Minibinder variants against a t-SNARE coiled-coil homology domain-containing protein

The target is a t-SNARE coiled-coil homology domain-containing protein from Euteleostomi, possibly a single domain of it. Its binding site runs along helices and mixes hydrophobic side chains with polar and charged ones.

Target sequence: MAELQMLLEEEIPAGRRALLDSFTNLERVADYCESNYVQSPDKHRALEETKDYTSQSLASVAYLINTLANNVLQMLDIQASQLQRMESSINHISQISHSQGSWTRVIK

The binder has 65 residues, arranged as two helices joined by a loop.

Starting design: SSEELARILAEFRRRLGELRESVERSGLSEEGKRRFFSNINFDEDNISLMEEDLGYVMRLERARQ

In silico complex, binder last:
Amino acid sequence: MAELQMLLEEEIPAGRRALLDSFTNLERVADYCESNYVQSPDKHRALEETKDYTSQSLASVAYLINTLANNVLQMLDIQASQLQRMESSINHISQISHSQGSWTRVIK
Amino acid sequence: SSEELARILAEFRRRLGELRESVERSGLSEEGKRRFFSNINFDEDNISLMEEDLGYVMRLERARQ
């Protein structure tokens, strides 16, 4: 179906890439925050900057996870519907396939 | 929050388990079930990626200490 194809080919791959890129960015943020704390003459200020930066990073990642999660939930719903349709097709094919045994073996 | 994200991912794993059980109980052939399990494994990979990112967020939160 067009919706499942778009999820599999476009939306979920894009979401996965965005999360993988955010992974590299989170490591850079962690490295920066650690170095900033060690080198800062004002440790209280360095900790406040860490809190702000990690909060912004968390919000960004939460958005990406939520986007991918919604796409995966939609895909799960479509897969459940496909299962119901395939079961209906099996029943129809079983009624016909006494003369088409190869079909029954592929489906079963 | 990290707790909210963890609840969302747990719900995903619950829904994935339900789909897996539905496939197991279906009238599909063994080959048809394997095809659906391949799709389910793809979903599992996506959930695992999200769980890895959550782990890194939690590490950043601890670094504030």

All structures and binding outcomes here come from computational prediction, and none is an experimental measurement. Each trial modifies the best design so far and is compared with it.

Trial 1. F42->P is predicted to improve binding and is carried forward. In the binder's second helix, F42 rests against target L8, I12 and M75, whereas proline finds no lasting partner. Binder N39 gains a backbone hydrogen bond to target Q79, and binder N46 stops packing against target R16. Proline tends to disturb helices, so a local adjustment may favor the new bond, but the contacts do not clearly explain the gain.

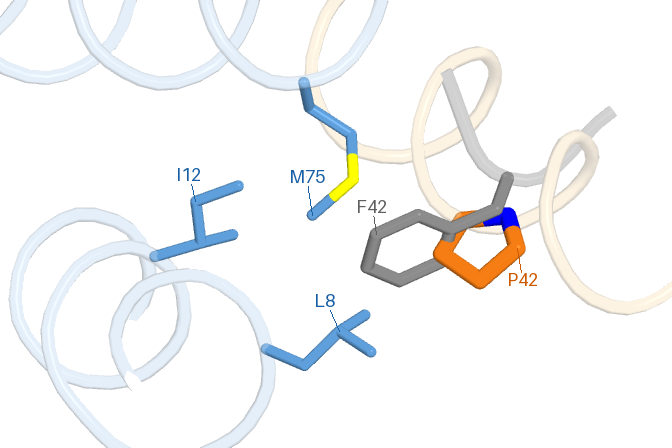
F42->P beside target L8, I12 and M75, with the old side chain gray, the new one orange and target residues blue. Each close-up shows one of several predicted models, with close polar atoms joined by dashes; the text counts only contacts that most of the models share.

Trial 2. D43->A is predicted to be very harmful and is dropped. D43, in the second helix, touches target L76 and hydrogen-bonds to target Q79. With alanine, the binder cannot be placed reliably on the target. A methyl group cannot make that bond, which may matter in this particular design.

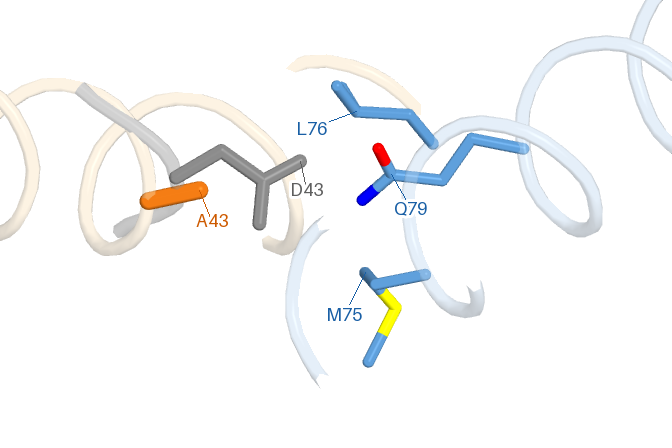
D43->A, with the variant overlaid on the earlier design's pose, near target M75, L76 and Q79.

Trial 3. R64->L is predicted to boost binding greatly and is kept. At the end of the second helix, arginine contacts target T54, while leucine reaches both T54 and K51. Binder F12 also gains target L76, and binder L49 loses target L20. Leucine plausibly suits the threonine methyl group and the lysine's hydrocarbon stem, while removing a positive charge near that lysine.

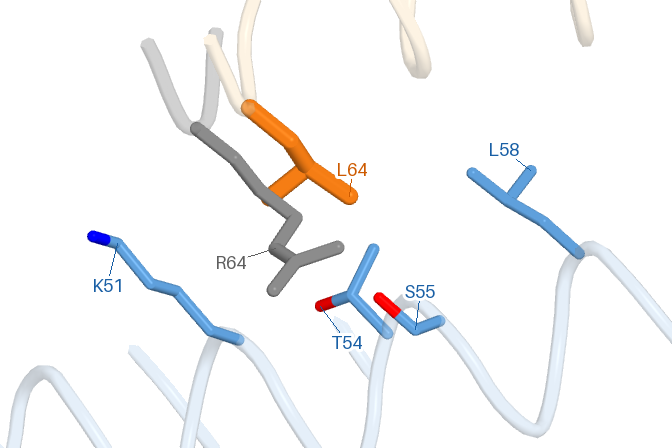
R64->L with target K51, T54, S55 and L58.

Trial 4. M50->L is far inferior by the score, so methionine stays. From the second helix, M50 spans target I65, L68, A69 and V72. Leucine holds the others but loses V72, which binder I47 picks up, and binder L49 parts from target L19. Both side chains are hydrophobic, suggesting that this patch prefers methionine's longer, flexible shape to a branched one.

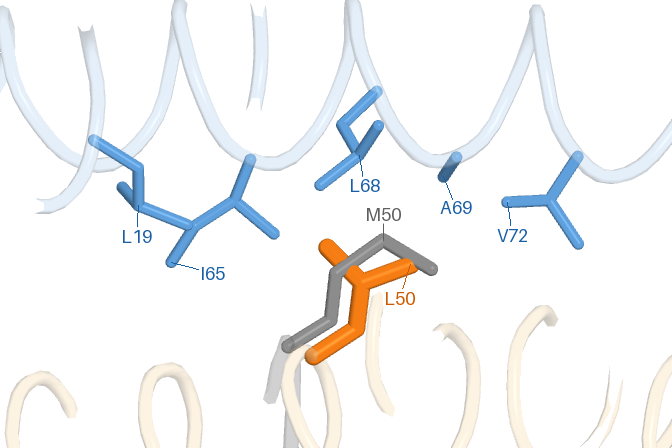
M50->L among target L19, I65, L68, A69 and V72.

Trial 5. L54->Q is predicted to impair binding severely and is discarded. L54, on the second helix, lies against target I65, and the glutamine variant has no dependable modelled placement. A polar amide is probably a poor cover for isoleucine, whose side chain offers no hydrogen-bond partner.

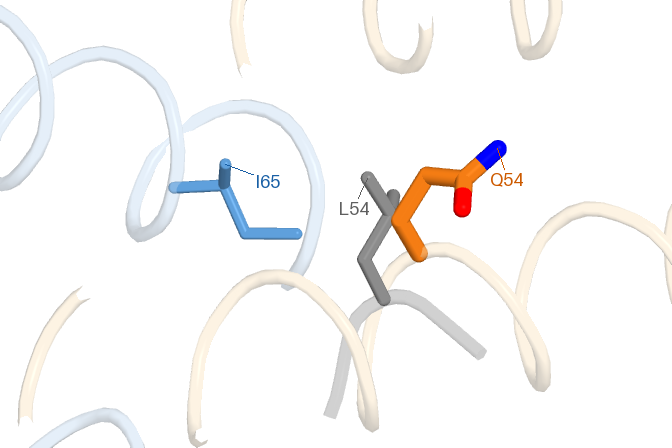
L54->Q next to target I65.

Trial 6. S22->I is predicted to diminish binding sharply and is not kept. S22, in the first helix, only grazes target L83 and E87. With isoleucine, the arrangement of the complex becomes uncertain. The branched side chain might crowd this spot, but such faint original contacts do not explain so large a loss.

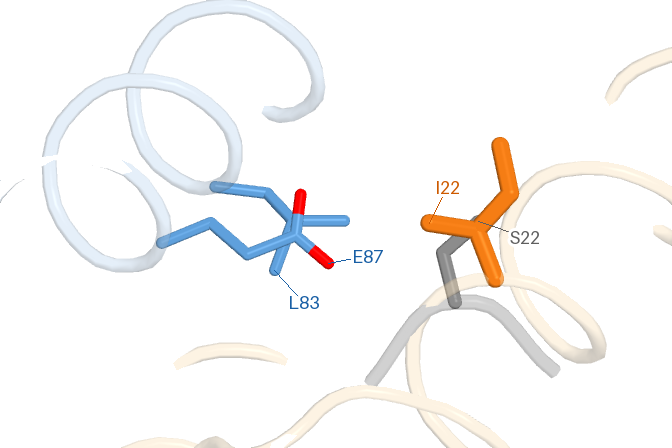
S22->I near target L83 and E87.

Trial 7. L19->F is far inferior by the score, and leucine remains. In the first helix, binder L19 meets target Q79 and A80, and phenylalanine adds target L76 and L83. Binder L28 gains target L83 and binder L49 regains target L20. However, binder V23 loses target L83, binder D43 loses target L76, and binder N39 loses its backbone bond to target Q79. The ring appears to win its contacts by displacing its neighbors.

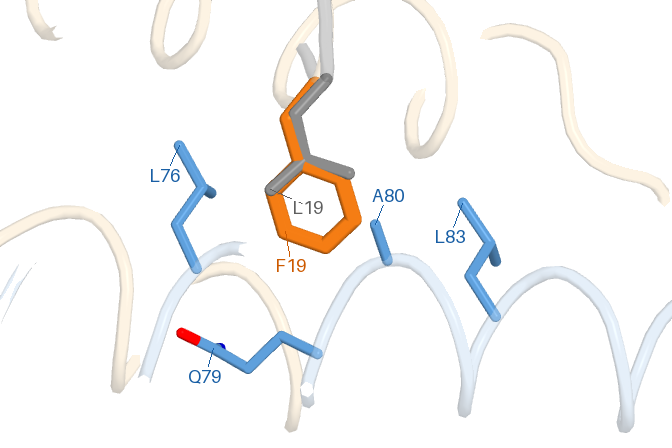
L19->F facing target L76, Q79, A80 and L83.

Trial 8. Y56->I + L64->F is predicted to be harmful, and neither change is kept. Both sit late in the second helix. Position 56 touches target F23 either way, while phenylalanine at 64 retains target T54 but loses K51. Binder D53 trades contact with target L19 for a hydrogen bond to target S22, binder L49 gains target L20, and binder N46 loses target V72. Losing K51 may contribute, but the two changes cannot be judged separately.

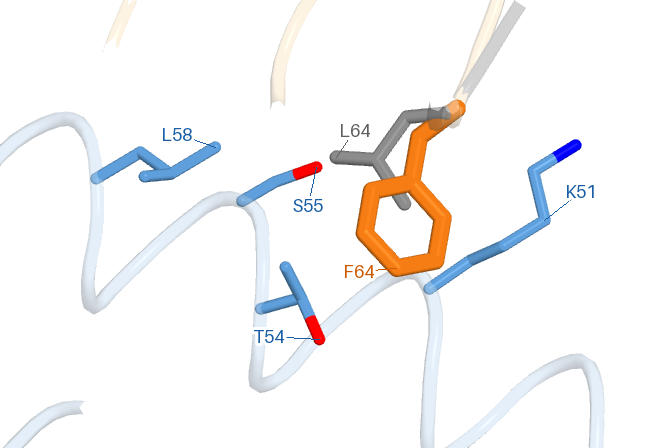
L64->F with target K51, T54, S55 and L58.

Trial 9. F12->A + P42->F is superior by the score and becomes the best design so far. In the first helix, F12 covers target A69, V72, L73 and L76, of which alanine keeps only L73. Restored F42 again meets target L8, I12 and M75. Binder R15, L16 and L28 gain target L73, L76 and L83, respectively. Binder N39 loses its backbone bond to target Q79, and binder N46 and L49 lose target V72 and L19. Alanine may let the first helix settle differently, but neither change is isolated. Since removing F42 is favored in trial 1, its return cannot simply take the credit.

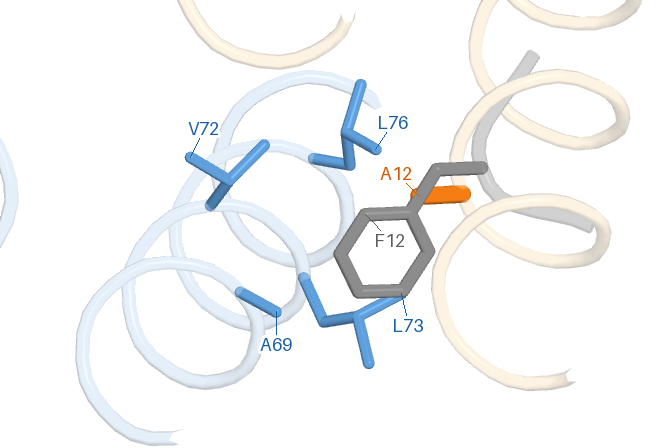
F12->A opposite target A69, V72, L73 and L76.

Trial 10. D43->Y is predicted to impair binding and is dropped. Tyrosine preserves aspartate's contact with target L76 and hydrogen bond to target Q79, and adds target M75. Binder N39 now touches and hydrogen-bonds to Q79 as well, while binder L19 loses target A80. The bulky ring may shift the first helix, though the contacts give no clear cause.

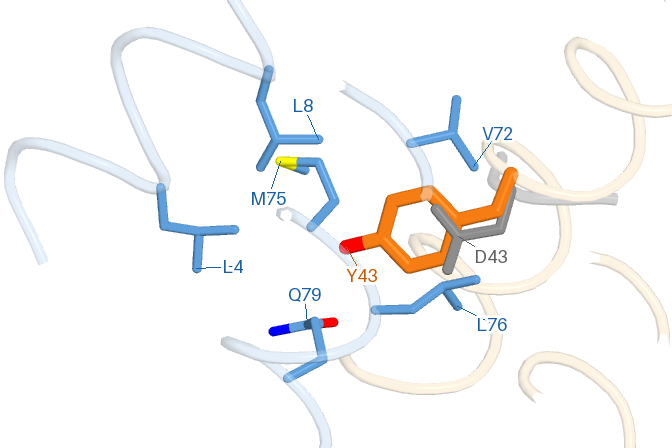
D43->Y with nearby target residues including M75, L76 and Q79.

Trial 11. D43->A is predicted to be harmless this time, but brings no gain and is not adopted. Alanine gives up target L76 and the bond to Q79, touching target M75 instead, which binder F42 loses. Binder N39 reaches target L8 and Q79 and hydrogen-bonds to the latter, perhaps standing in for aspartate. The parent design differs from that of trial 2 at positions 12, 42 and 64, so the cost of this change evidently depends on the surrounding sequence.

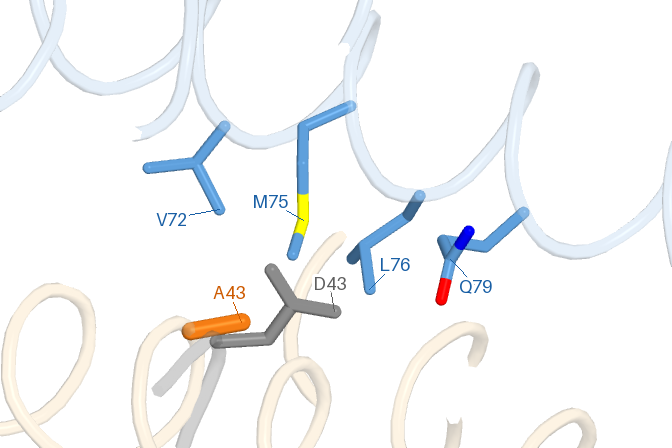
D43->A beside target V72, M75, L76 and Q79.

Trial 12. F36->S leaves predicted binding about the same, and phenylalanine stays. Early in the second helix, F36 lies across target Q82, L83 and M86. Serine makes no persistent contact, and binder L28 loses target I90. The ring seems dispensable here despite its broad footprint, which the contacts do not explain.

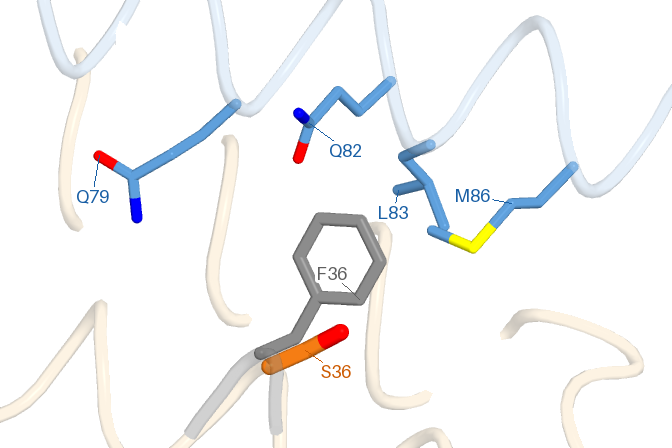
F36->S facing target Q79, Q82, L83 and M86.

Trial 13. N39->I + D45->E is roughly equal by the score and is not carried forward. On the second helix, N39 touches target M75, and isoleucine extends to target L8 and Q79, while binder D43 loses its hydrogen bond to Q79. Either acid at 45 merely brushes target R16. The added packing may offset the lost bond.

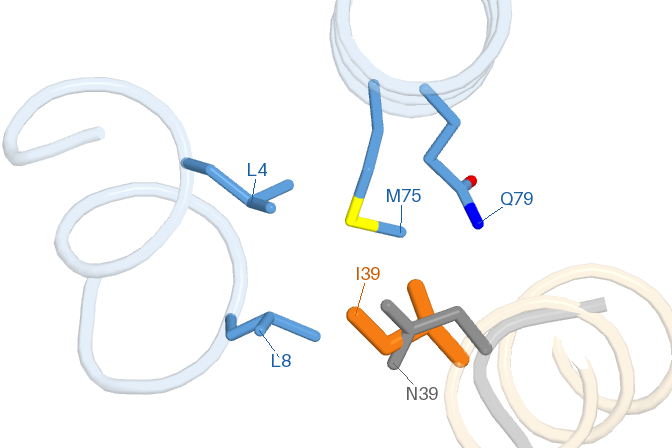
N39->I among target L4, L8, M75 and Q79.

Trial 14. L28->F is predicted to be neutral, so leucine is retained. This loop residue contacts target L83, M86 and I90, and phenylalanine adds target E87. Meanwhile binder S26 loses E87 and binder L19 loses target A80. The larger side chain seems to redistribute contact without a net benefit.

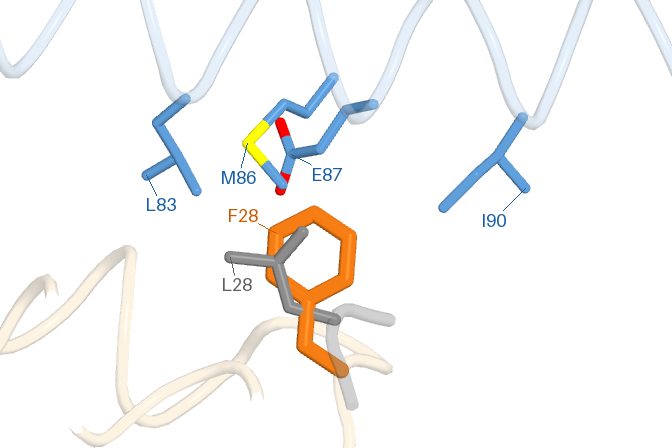
L28->F with target L83, M86, E87 and I90.

Trial 15. D53->I is predicted to be helpful and is kept. In the second helix, aspartate sits against hydrophobic target L19 and F23, and isoleucine holds both while adding target I65. Binder L49, L54 and Y56 gain target L20, I65 and L26, respectively, while binder L28, M50 and V57 lose target I90, V72 and V61. A nonpolar side chain probably fits this patch better because it avoids the cost of partly burying a charge.

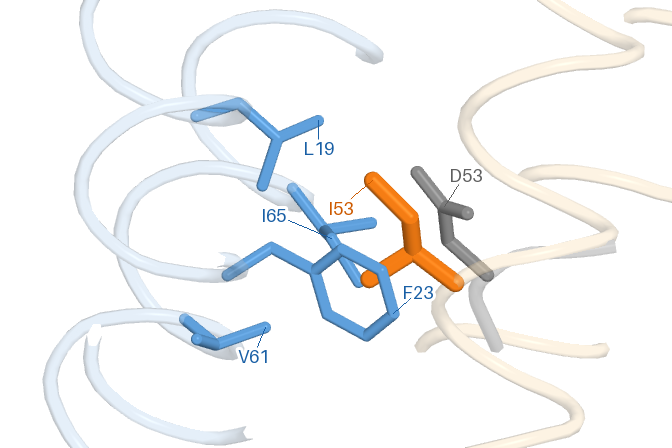
D53->I among target L19, F23, V61 and I65.

Trial 16. F42->Y + N46->T makes little difference to predicted binding and is not adopted. In the second helix, tyrosine keeps target L8 and I12 but loses M75. Threonine preserves asparagine's hydrogen bond to target R16 and adds packing against target R16, L68 and V72. Binder N39 and D43 gain target L8 and M75, respectively, and binder I53 loses target I65. These shifts may cancel, and each change's own effect is unknown.

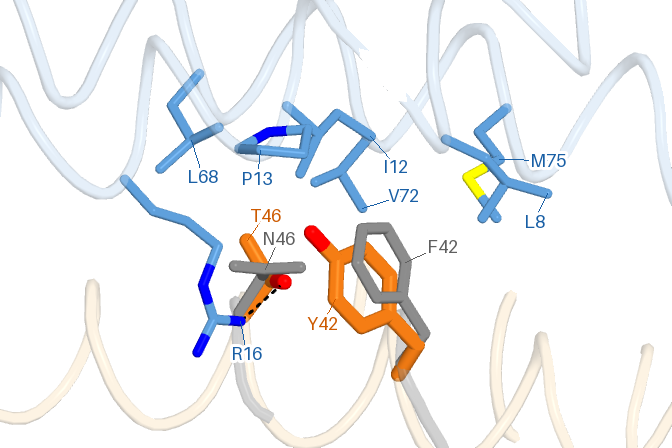
F42->Y + N46->T with target residues including L8, I12, R16, L68, V72 and M75.

The best design overall comes from trial 15 and differs from the start by F12->A + D53->I + R64->L. It is far superior to the start by the score, and its interface is predicted with confidence.

Final design: SSEELARILAEARRRLGELRESVERSGLSEEGKRRFFSNINFDEDNISLMEEILGYVMRLERALQ

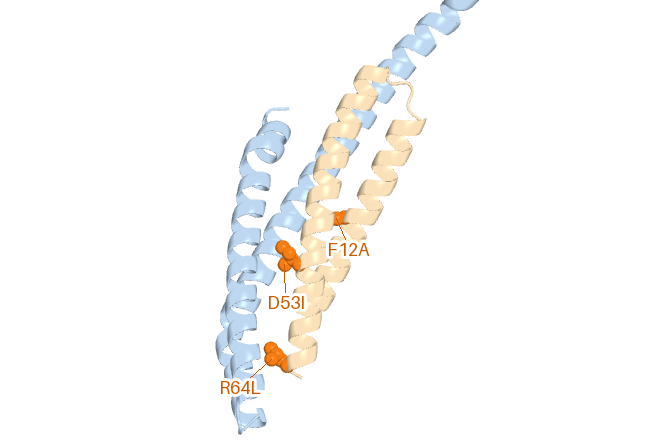
The final complex, with the target pale blue, the binder pale orange and the side chains that differ from the start as orange spheres.

The predictions favor a binder with a well-fitted hydrophobic face along the later part of its second helix. That means methionine at 50 against target I65, L68 and A69, isoleucine at 53 against target L19 and F23, leucine at 54 against target I65, and leucine at 64 beside target K51. A hydrogen bond to target Q79 may help, but the need for binder D43 depends on context. Alanine at 12 is favored together with phenylalanine at 42. Binder positions 28 and 36 tolerate the changes tried, as do the pairs 39 with 45 and 42 with 46.

The predictions disfavor leucine at 50, aspartate at 53, glutamine at 54, arginine at 64, and isoleucine at 56 combined with phenylalanine at 64. They also argue against extra bulk at binder positions 19, 22 and 43, even where a larger side chain touches more of the target.